Shaping a nanobody against a Brevibacillus DUF2642 protein

An isoleucine on a strand of the DUF2642 domain-containing protein from Brevibacillus offers a binder a branched, nonpolar side chain, with an arginine as its immediate neighbour. The binder considered here is a nanobody. Every structure and outcome below comes from computation, and nothing has been measured.

The target sequence is: MSFEDKLRSYLGETVEVITGYQVTTGVLIRVTDSTATILASAAPGYGSDQQVTFQQDRITYVRIV

The starting nanobody is: QVQLVESGGGVVQPGRSLRLSCAASGSTDSIDIMGWYRQAPGKQRELVASIAIEYGVINYADSVKGRFTISRDNSKNTMYLQMNSLKPEDTAVYYCYAIVIEDDDPYTSQVTVYWGQGTQVTVSS

Computed backbone of the complex, before any changes:
């Protein structure tokens, strides 16, 4: 199973995306062949939606919260 | 331009079942993710279940796995949450939500989240 396929299995989950020493938490909303996008908020649609897009090859790992 | 209308909440005894419905209208073909959140008094809103529509990916919170089932009827643009073996801890307002990703460019696309008004579920002996 590729990293891309594993990420797709997490669509809709609240995840932590680890890039080096930084952790970004949010709902995984999109996976392409090279990127992953999360909504970095406590709940979707609450006042402020901050989407953050990562290159997959820059991700150290992803875990479900 | 998506509207969500929830129904099916109520008061039931522990061990009973309820089925929640979320009827979507408007630009429903554009919805990428649908699902349910719940919020109990004094607690943060928590994810219950989600479905990523294009890929058919379904995820559940650990607390509801094996008891709750999310599903869609594509012909009616309606999502359901079948809630079996209900516990007092499931008492909450249940919110339907939908996420629309406008565009296929992951760096410039707009993301819009739509919410229903919520439906109360109370599990009490």
């Amino acid at each position: 199973m590729s990293f891309e396929d594993k990420l797709r299995s997490y669509l809709g989950e609240t995840v932590e995306v680890i890039t080096g020493y930084q952790v970004t938490t949010g709902v995984l909303i999109r996976v392409t062949d090279s990127t992953a996008t999360i909504l970095a908020s406590a709940a979707p649609g609450y006042g402020s939606d901050q989407q953050v897009t990562f290159q997959q090859d820059r991700i150290t790992y992803v875990r479900i919260v | 331009q998506v509207q969500l209308v929830e129904s099916g909440g109520g008061v039931v005894q522990p061990g009973r079942s309820l089925r929640l419905s979320c009827a979507a209208s408007g630009s429903t073909d554009s919805i990428d993710i649908m699902g349910w959140y719940r919020q109990a008094p004094g607690k943060q809103r928590e994810l219950v279940a989600s479905i990523a529509i294009e890929y058919g990916v379904i995820n559940y919170a650990d607390s509801v796995k094996g008891r709750f089932t999310i599903s869609r009827d594509n012909s009616k643009n309606t999502m359901y949450l079948q809630m079996n073996s209900l516990k007092p801890e499931d008492t909450a307002v249940y919110y339907c939500y939908a996420i629309v990703i406008e565009d296929d460019d992951p760096y410039t696309s707009q993301v819009t989240v739509y919410w229903g008004q919520g439906t109360q579920v109370t599990v009490s002996s």

Residues are numbered sequentially along each chain, without an antibody numbering scheme, and all mutations are in the binder. In the starting model, the nanobody's CDR1 and CDR3 loops meet over target Ile29, and CDR3 continues across target Arg30, Gln51 and Thr53. CDR2 lies along target Arg8 to Glu13, while framework residues Tyr37 and Trp115 touch target Pro44. Each variant is made from, and compared with, the best design so far, called the parent sequence.

The variant I101V/V111A shortens two CDR3 side chains. Binder Ile101 rests against target Ile29 and Arg30, and binder Val111 against target Ile29 and Leu39. The pair is far inferior by the score, and no reliable pose emerges. Removing carbon around target Ile29 probably loosens the packing, although the effects of the two mutations cannot be separated.

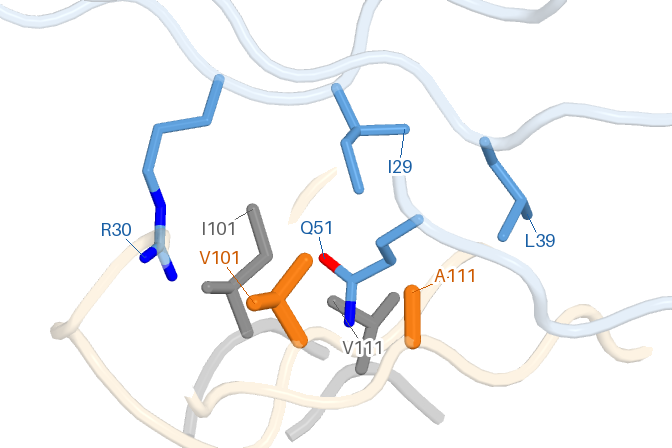
I101V and V111A beside target Ile29, Arg30, Leu39 and Gln51, with old side chains in gray, new ones in orange and target residues in blue. Throughout, dashed lines are the polar contacts of just the one model drawn; the description keeps to bonds found in a majority of the models.

V113H replaces a CDR3 valine that lies against target Pro44 and Gly45. The modelled interaction gets much weaker. The histidine cannot be placed with confidence, but its larger, more polar ring may be a poor fit for the valine's space.

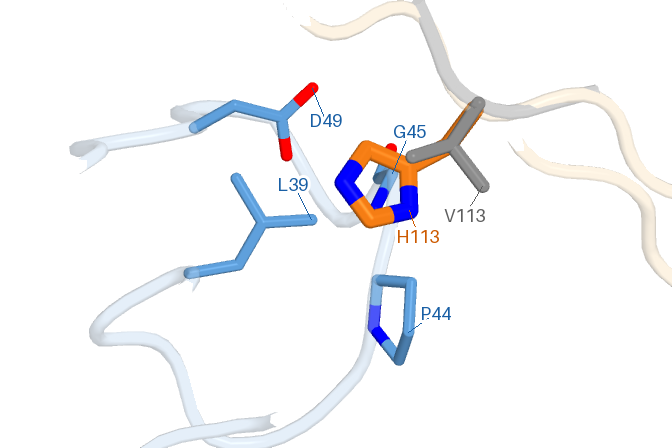
V113H, laid onto the parent's pose, near target Leu39, Pro44, Gly45 and Asp49.

In I99R/D103I, one mutation replaces binder Ile99, which touches target Ile29 and Pro44, and the other replaces binder Asp103, whose backbone hydrogen-bonds to target Arg30. By the score this CDR3 variant is far inferior, and its pose is uncertain. Bringing a charge into a nonpolar contact is a plausible cause, though the change at 103 may contribute.

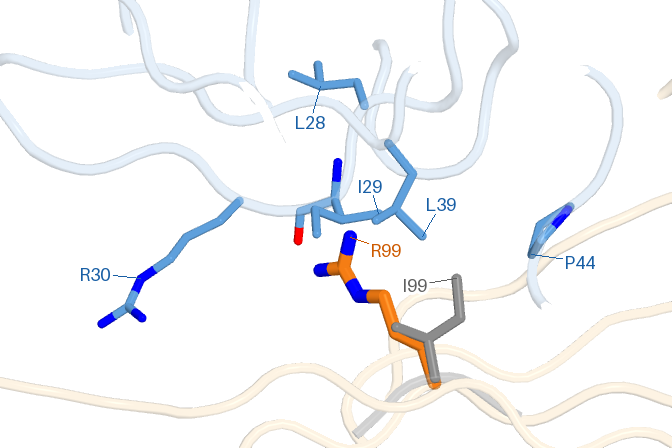
I99R, laid onto the parent's pose, near target Ile29, Leu39 and Pro44.

I33V removes a single carbon from the CDR1 isoleucine that contacts target Gly12 and Ile29. The result is a much weaker modelled interaction, with no dependable arrangement of the two chains. Valine retains the branching and nonpolar character of isoleucine, so the loss suggests that reach matters at this position.

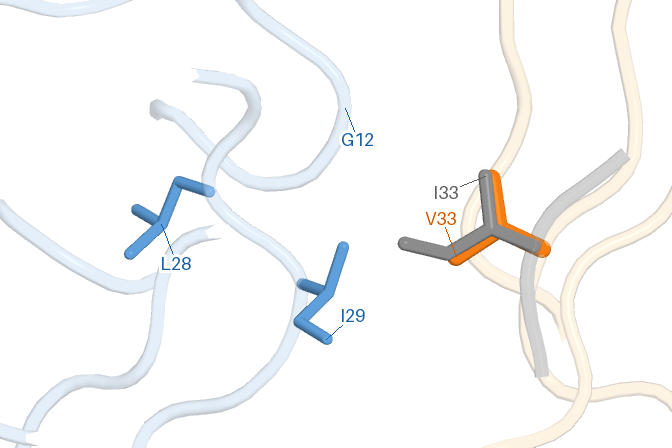
I33V, laid onto the parent's pose, with target Gly12, Leu28 and Ile29.

Y55E/Q110K changes CDR2 and CDR3 together. Binder Tyr55 hydrogen-bonds to target Arg8 and lies against both Arg8 and Leu11, whereas binder Gln110 has no consistent target contact. The variant is superior by the score and becomes the parent sequence. Glu55 keeps only the contact with target Leu11, and Lys110 finds no regular partner. A negative charge near target Arg8 could be favorable, but no salt bridge appears, so the contacts do not explain the gain and neither mutation can be credited alone.

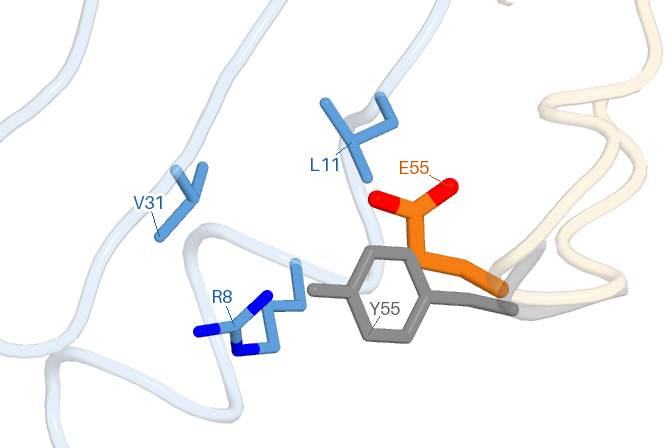
Y55E with target Arg8, Leu11 and Val31.

P106F puts an aromatic ring in place of the CDR3 proline whose backbone hydrogen-bonds to target Thr53. The modelled interaction gets weaker. Phe106 makes no lasting contact, and binder Tyr107 no longer rests on target Thr35 and Thr53. Binder Asp103 trades its backbone bond to target Arg30 for a salt bridge, and binder Trp115 gains a contact with target Gly45. Proline restricts the backbone, so it may hold the loop in a shape that seats the neighbouring tyrosine.

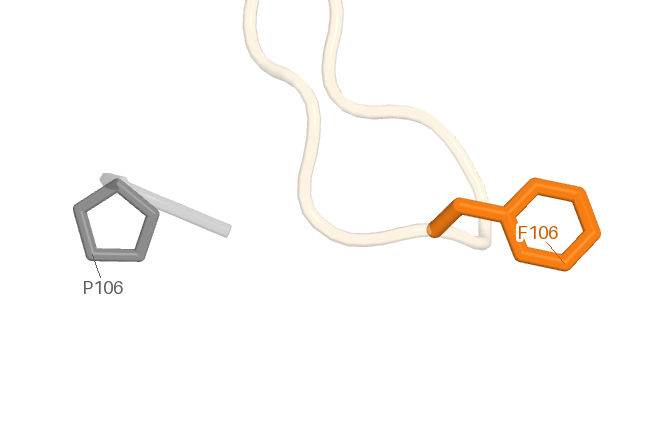
P106F, with the parent laid onto the variant's pose.

Y97T/V111L alters binder Tyr97, at the base of CDR3, which only grazes target Gly12, and binder Val111, which sits on target Ile29 and Leu39. This combination is far inferior by the score, and its placement on the target is unresolved. Leucine is longer than valine and branches farther from the backbone, so it may fit badly, but losing the tyrosine could also unsettle the loop.

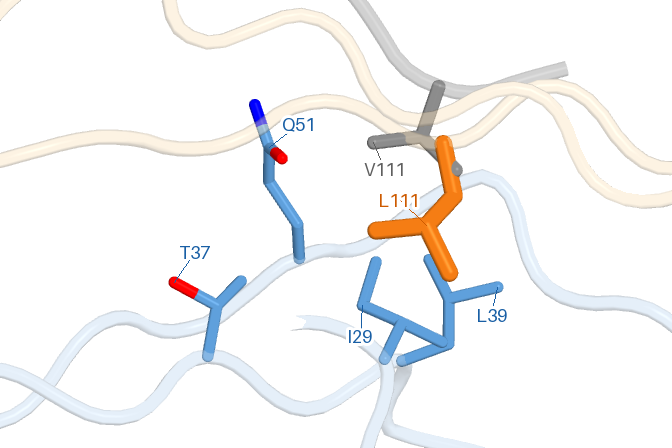
V111L, laid onto the parent's pose, with target Ile29, Thr37, Leu39 and Gln51.

P106Q exchanges the proline bonded to target Thr53 for a flexible, polar residue. The score marks it as inferior. Gln106 has no stable partner, binder Tyr107 loses its packing on target Thr35 and Thr53, and binder Asp103 switches from a backbone bond to a salt bridge with target Arg30. Since two unlike side chains produce much the same rearrangement, the missing proline is the likely cause.

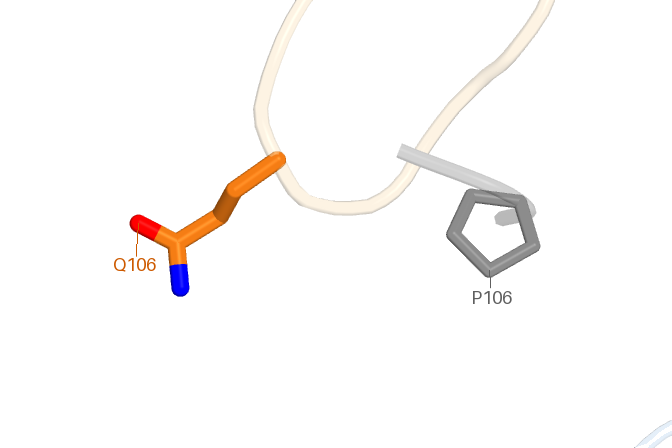
P106Q, with the parent laid onto the variant's pose.

I99F enlarges a CDR3 residue that, in the current parent sequence, contacts target Ile29. The modelled interaction weakens, and the new contacts cannot be assigned reliably. Phenylalanine is also nonpolar, which suggests that size and shape count here as well as hydrophobicity.

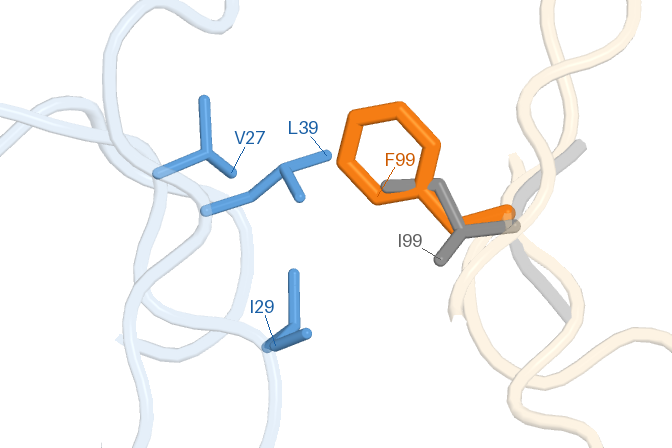
I99F with target Val27, Ile29 and Leu39.

I33S places a small hydroxyl side chain where the CDR1 isoleucine meets target Ile29. By the score it is far inferior, and the model settles on no trustworthy pose. Serine and valine differ in polarity but are both shorter than isoleucine, supporting the idea that this contact needs the full nonpolar reach.

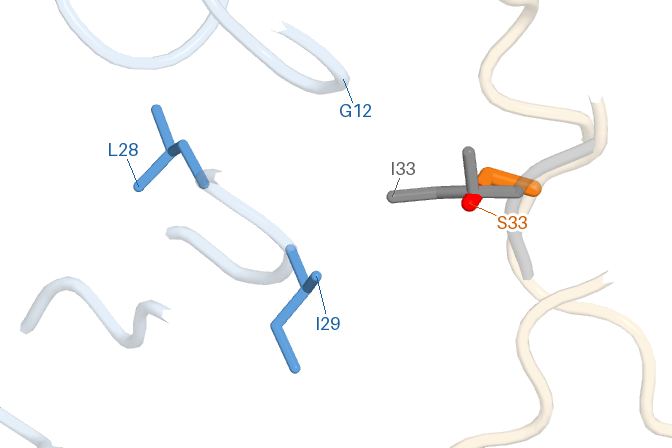
I33S, laid onto the parent's pose, with target Gly12, Leu28 and Ile29.

D104E lengthens an acidic CDR3 residue whose backbone hydrogen-bonds to target Arg30. The score is essentially unchanged, and the parent sequence is retained. Glu104 makes the same bond, and a contact through the main chain probably depends little on an extra methylene group.

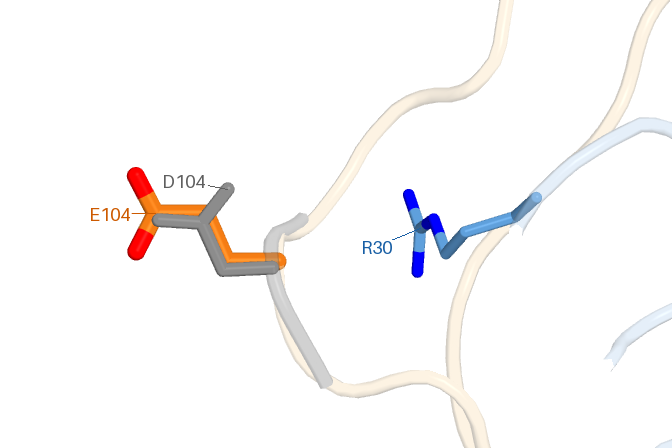
D104E beside target Arg30.

Y97D/S109R introduces two charges into CDR3. Binder Tyr97 brushes target Gly12, while binder Ser109 hydrogen-bonds to target Gln51 through both backbone and side chain. The modelled interaction becomes much weaker, leaving the pose in doubt. Arginine may be too bulky at 109 or be repelled by target Arg30. However, both variants that remove Tyr97 fare badly, so a structural role for that residue is also possible.

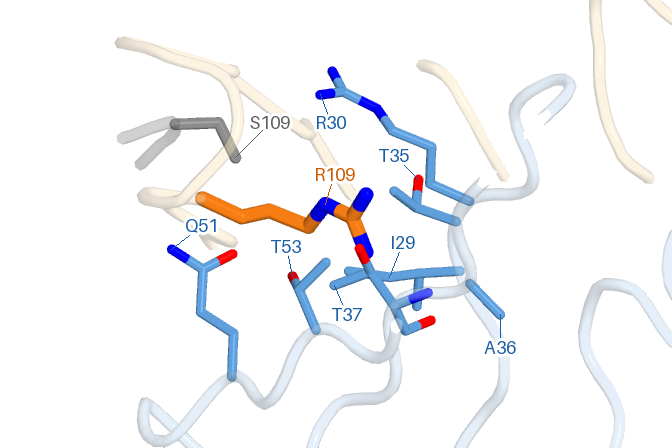
S109R, laid onto the parent's pose, near target Arg30, Thr37, Gln51 and Thr53.

Y107E replaces the CDR3 tyrosine that lies across target Thr35 and Thr53 and hydrogen-bonds to target Gln55. The variant is inferior by the score. Glu107 makes no persistent contact, and the backbone bond from binder Pro106 to target Thr53 disappears. The ring probably covers the threonines in a way a carboxylate cannot, and the proline and tyrosine appear to support each other's contacts.

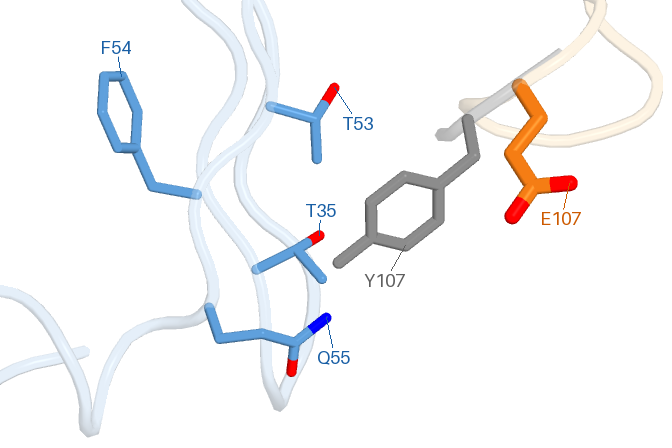
Y107E with target Thr35, Thr53, Phe54 and Gln55.

I99V/V113A trims two CDR3 side chains. Binder Ile99 rests on target Ile29, and binder Val113 now makes only a glancing contact with target Leu39. A weaker modelled interaction results, without a well-defined pose. Reduced coverage of target Ile29 would be consistent with the other variants at 99, though the alanine may share responsibility.

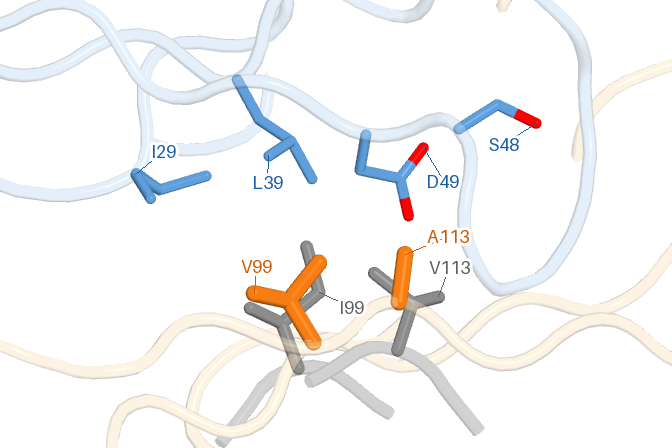
I99V and V113A with target Ile29, Leu39, Ser48 and Asp49.

A52P changes the small CDR2 residue that sits against target Leu11. This variant proves far inferior by the score, and its contacts are uncertain. Proline adds bulk, removes a backbone amide hydrogen and limits backbone angles, any of which could distort CDR2 where it meets the target.

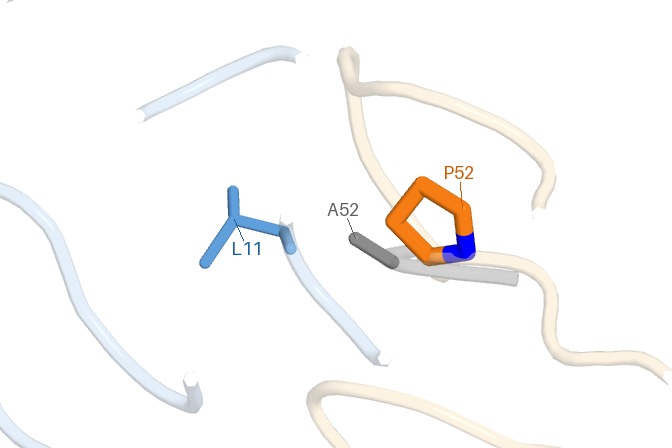
A52P, laid onto the parent's pose, beside target Leu11.

V111W puts the largest aromatic side chain at the CDR3 position touching target Ile29 and Leu39. The modelled interaction gets much weaker, and the tryptophan has no reliable placement. As the only change in this variant, it shows that position 111 is sensitive in its own right, probably because there is little room for more than a compact side chain.

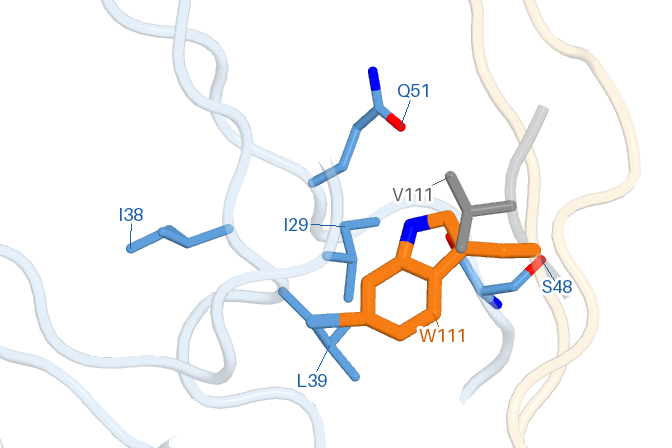
V111W near target Ile29, Leu39 and Gln51.

D103G removes the side chain from a CDR3 aspartate whose backbone hydrogen-bonds to target Arg30. The modelled interaction gets stronger, and the mutation joins Y55E/Q110K in the parent sequence. Gly103 keeps the same bond, so the contacts alone do not account for the gain. Glycine allows backbone angles that other residues disfavor, and it may let the loop meet the arginine with less strain.

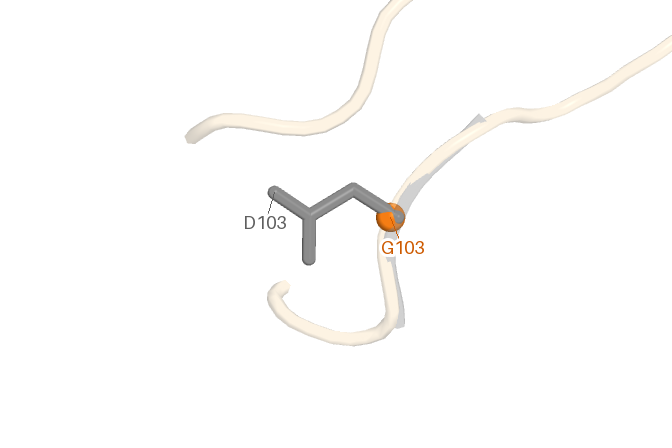
D103G in the nanobody's CDR3.

S109Q lengthens a CDR3 serine that, in this parent sequence, hydrogen-bonds to target Arg30 through its side chain and to target Gln51 through its backbone. The variant is superior by the score and is carried forward. Gln109 preserves both bonds and adds side-chain hydrogen bonds to target Thr37 and Gln51. Its neutral amide can both donate and accept, and the extra reach probably lets it link polar residues on neighbouring strands.

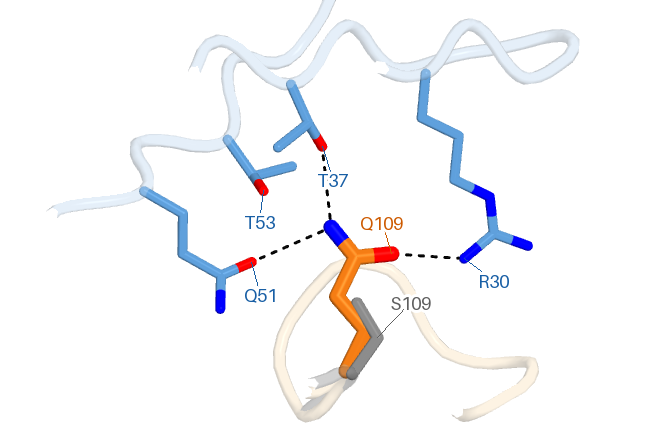
S109Q with target Arg30, Thr37, Gln51 and Thr53.

D104N removes the charge from the CDR3 aspartate whose main chain bonds to target Arg30. The modelled interaction stays about the same, and the mutation is not kept. Asn104 retains the backbone bond. Together with the glutamate variant, this suggests that neither exact length nor negative charge matters much here.

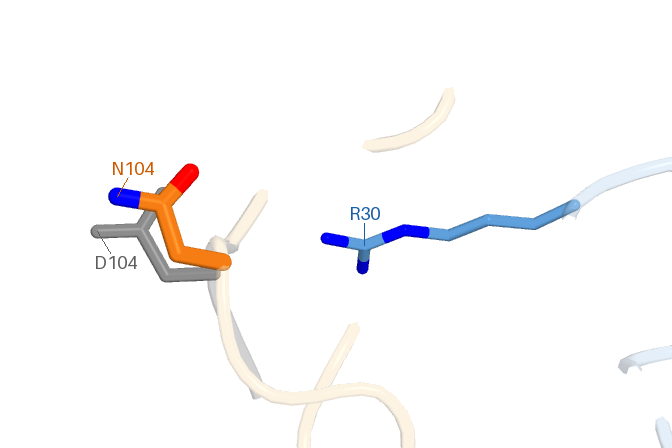
D104N beside target Arg30.

The best design overall is Y55E/D103G/S109Q/Q110K. It is far superior to the starting nanobody by the score, although its interface is predicted with only moderate confidence.

Its sequence is: QVQLVESGGGVVQPGRSLRLSCAASGSTDSIDIMGWYRQAPGKQRELVASIAIEEGVINYADSVKGRFTISRDNSKNTMYLQMNSLKPEDTAVYYCYAIVIEGDDPYTQKVTVYWGQGTQVTVSS

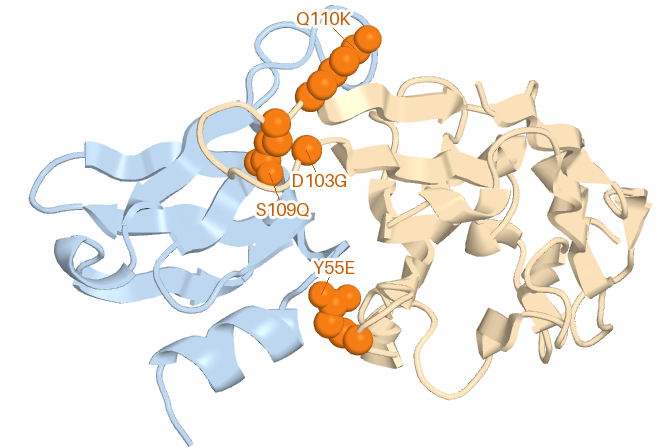
The final complex, with the target in pale blue, the nanobody in pale orange and the side chains that differ from the start as orange spheres.

The predictions favor a binder that surrounds target Ile29 with closely fitted, branched nonpolar side chains: isoleucine at binder positions 33, 99 and 101, and valine at 111, which also reaches target Leu39. Every variant that shrinks, enlarges or charges one of these is inferior, although position 101 is never changed alone. In CDR2, the models favor alanine over proline at 52 against target Leu11, while the untested binder Asn59 hydrogen-bonds to the target backbone at Ser9 and Leu11. Binder Glu55 and Lys110 are supported only as a pair.

Beside this nonpolar centre, the predictions favor hydrogen bonds and a suitable loop shape. Binder positions 103 and 104 meet target Arg30 through their backbones, with glycine preferred at 103 and aspartate, glutamate or asparagine about equal at 104. Glutamine at 109 links target Arg30, Thr37 and Gln51, and binder Pro106 and Tyr107 together cover target Thr35 and Thr53. By these predictions, the changes to avoid are resizing the side chains around target Ile29, breaking up the proline and tyrosine pair, and introducing proline at 52 or histidine at 113.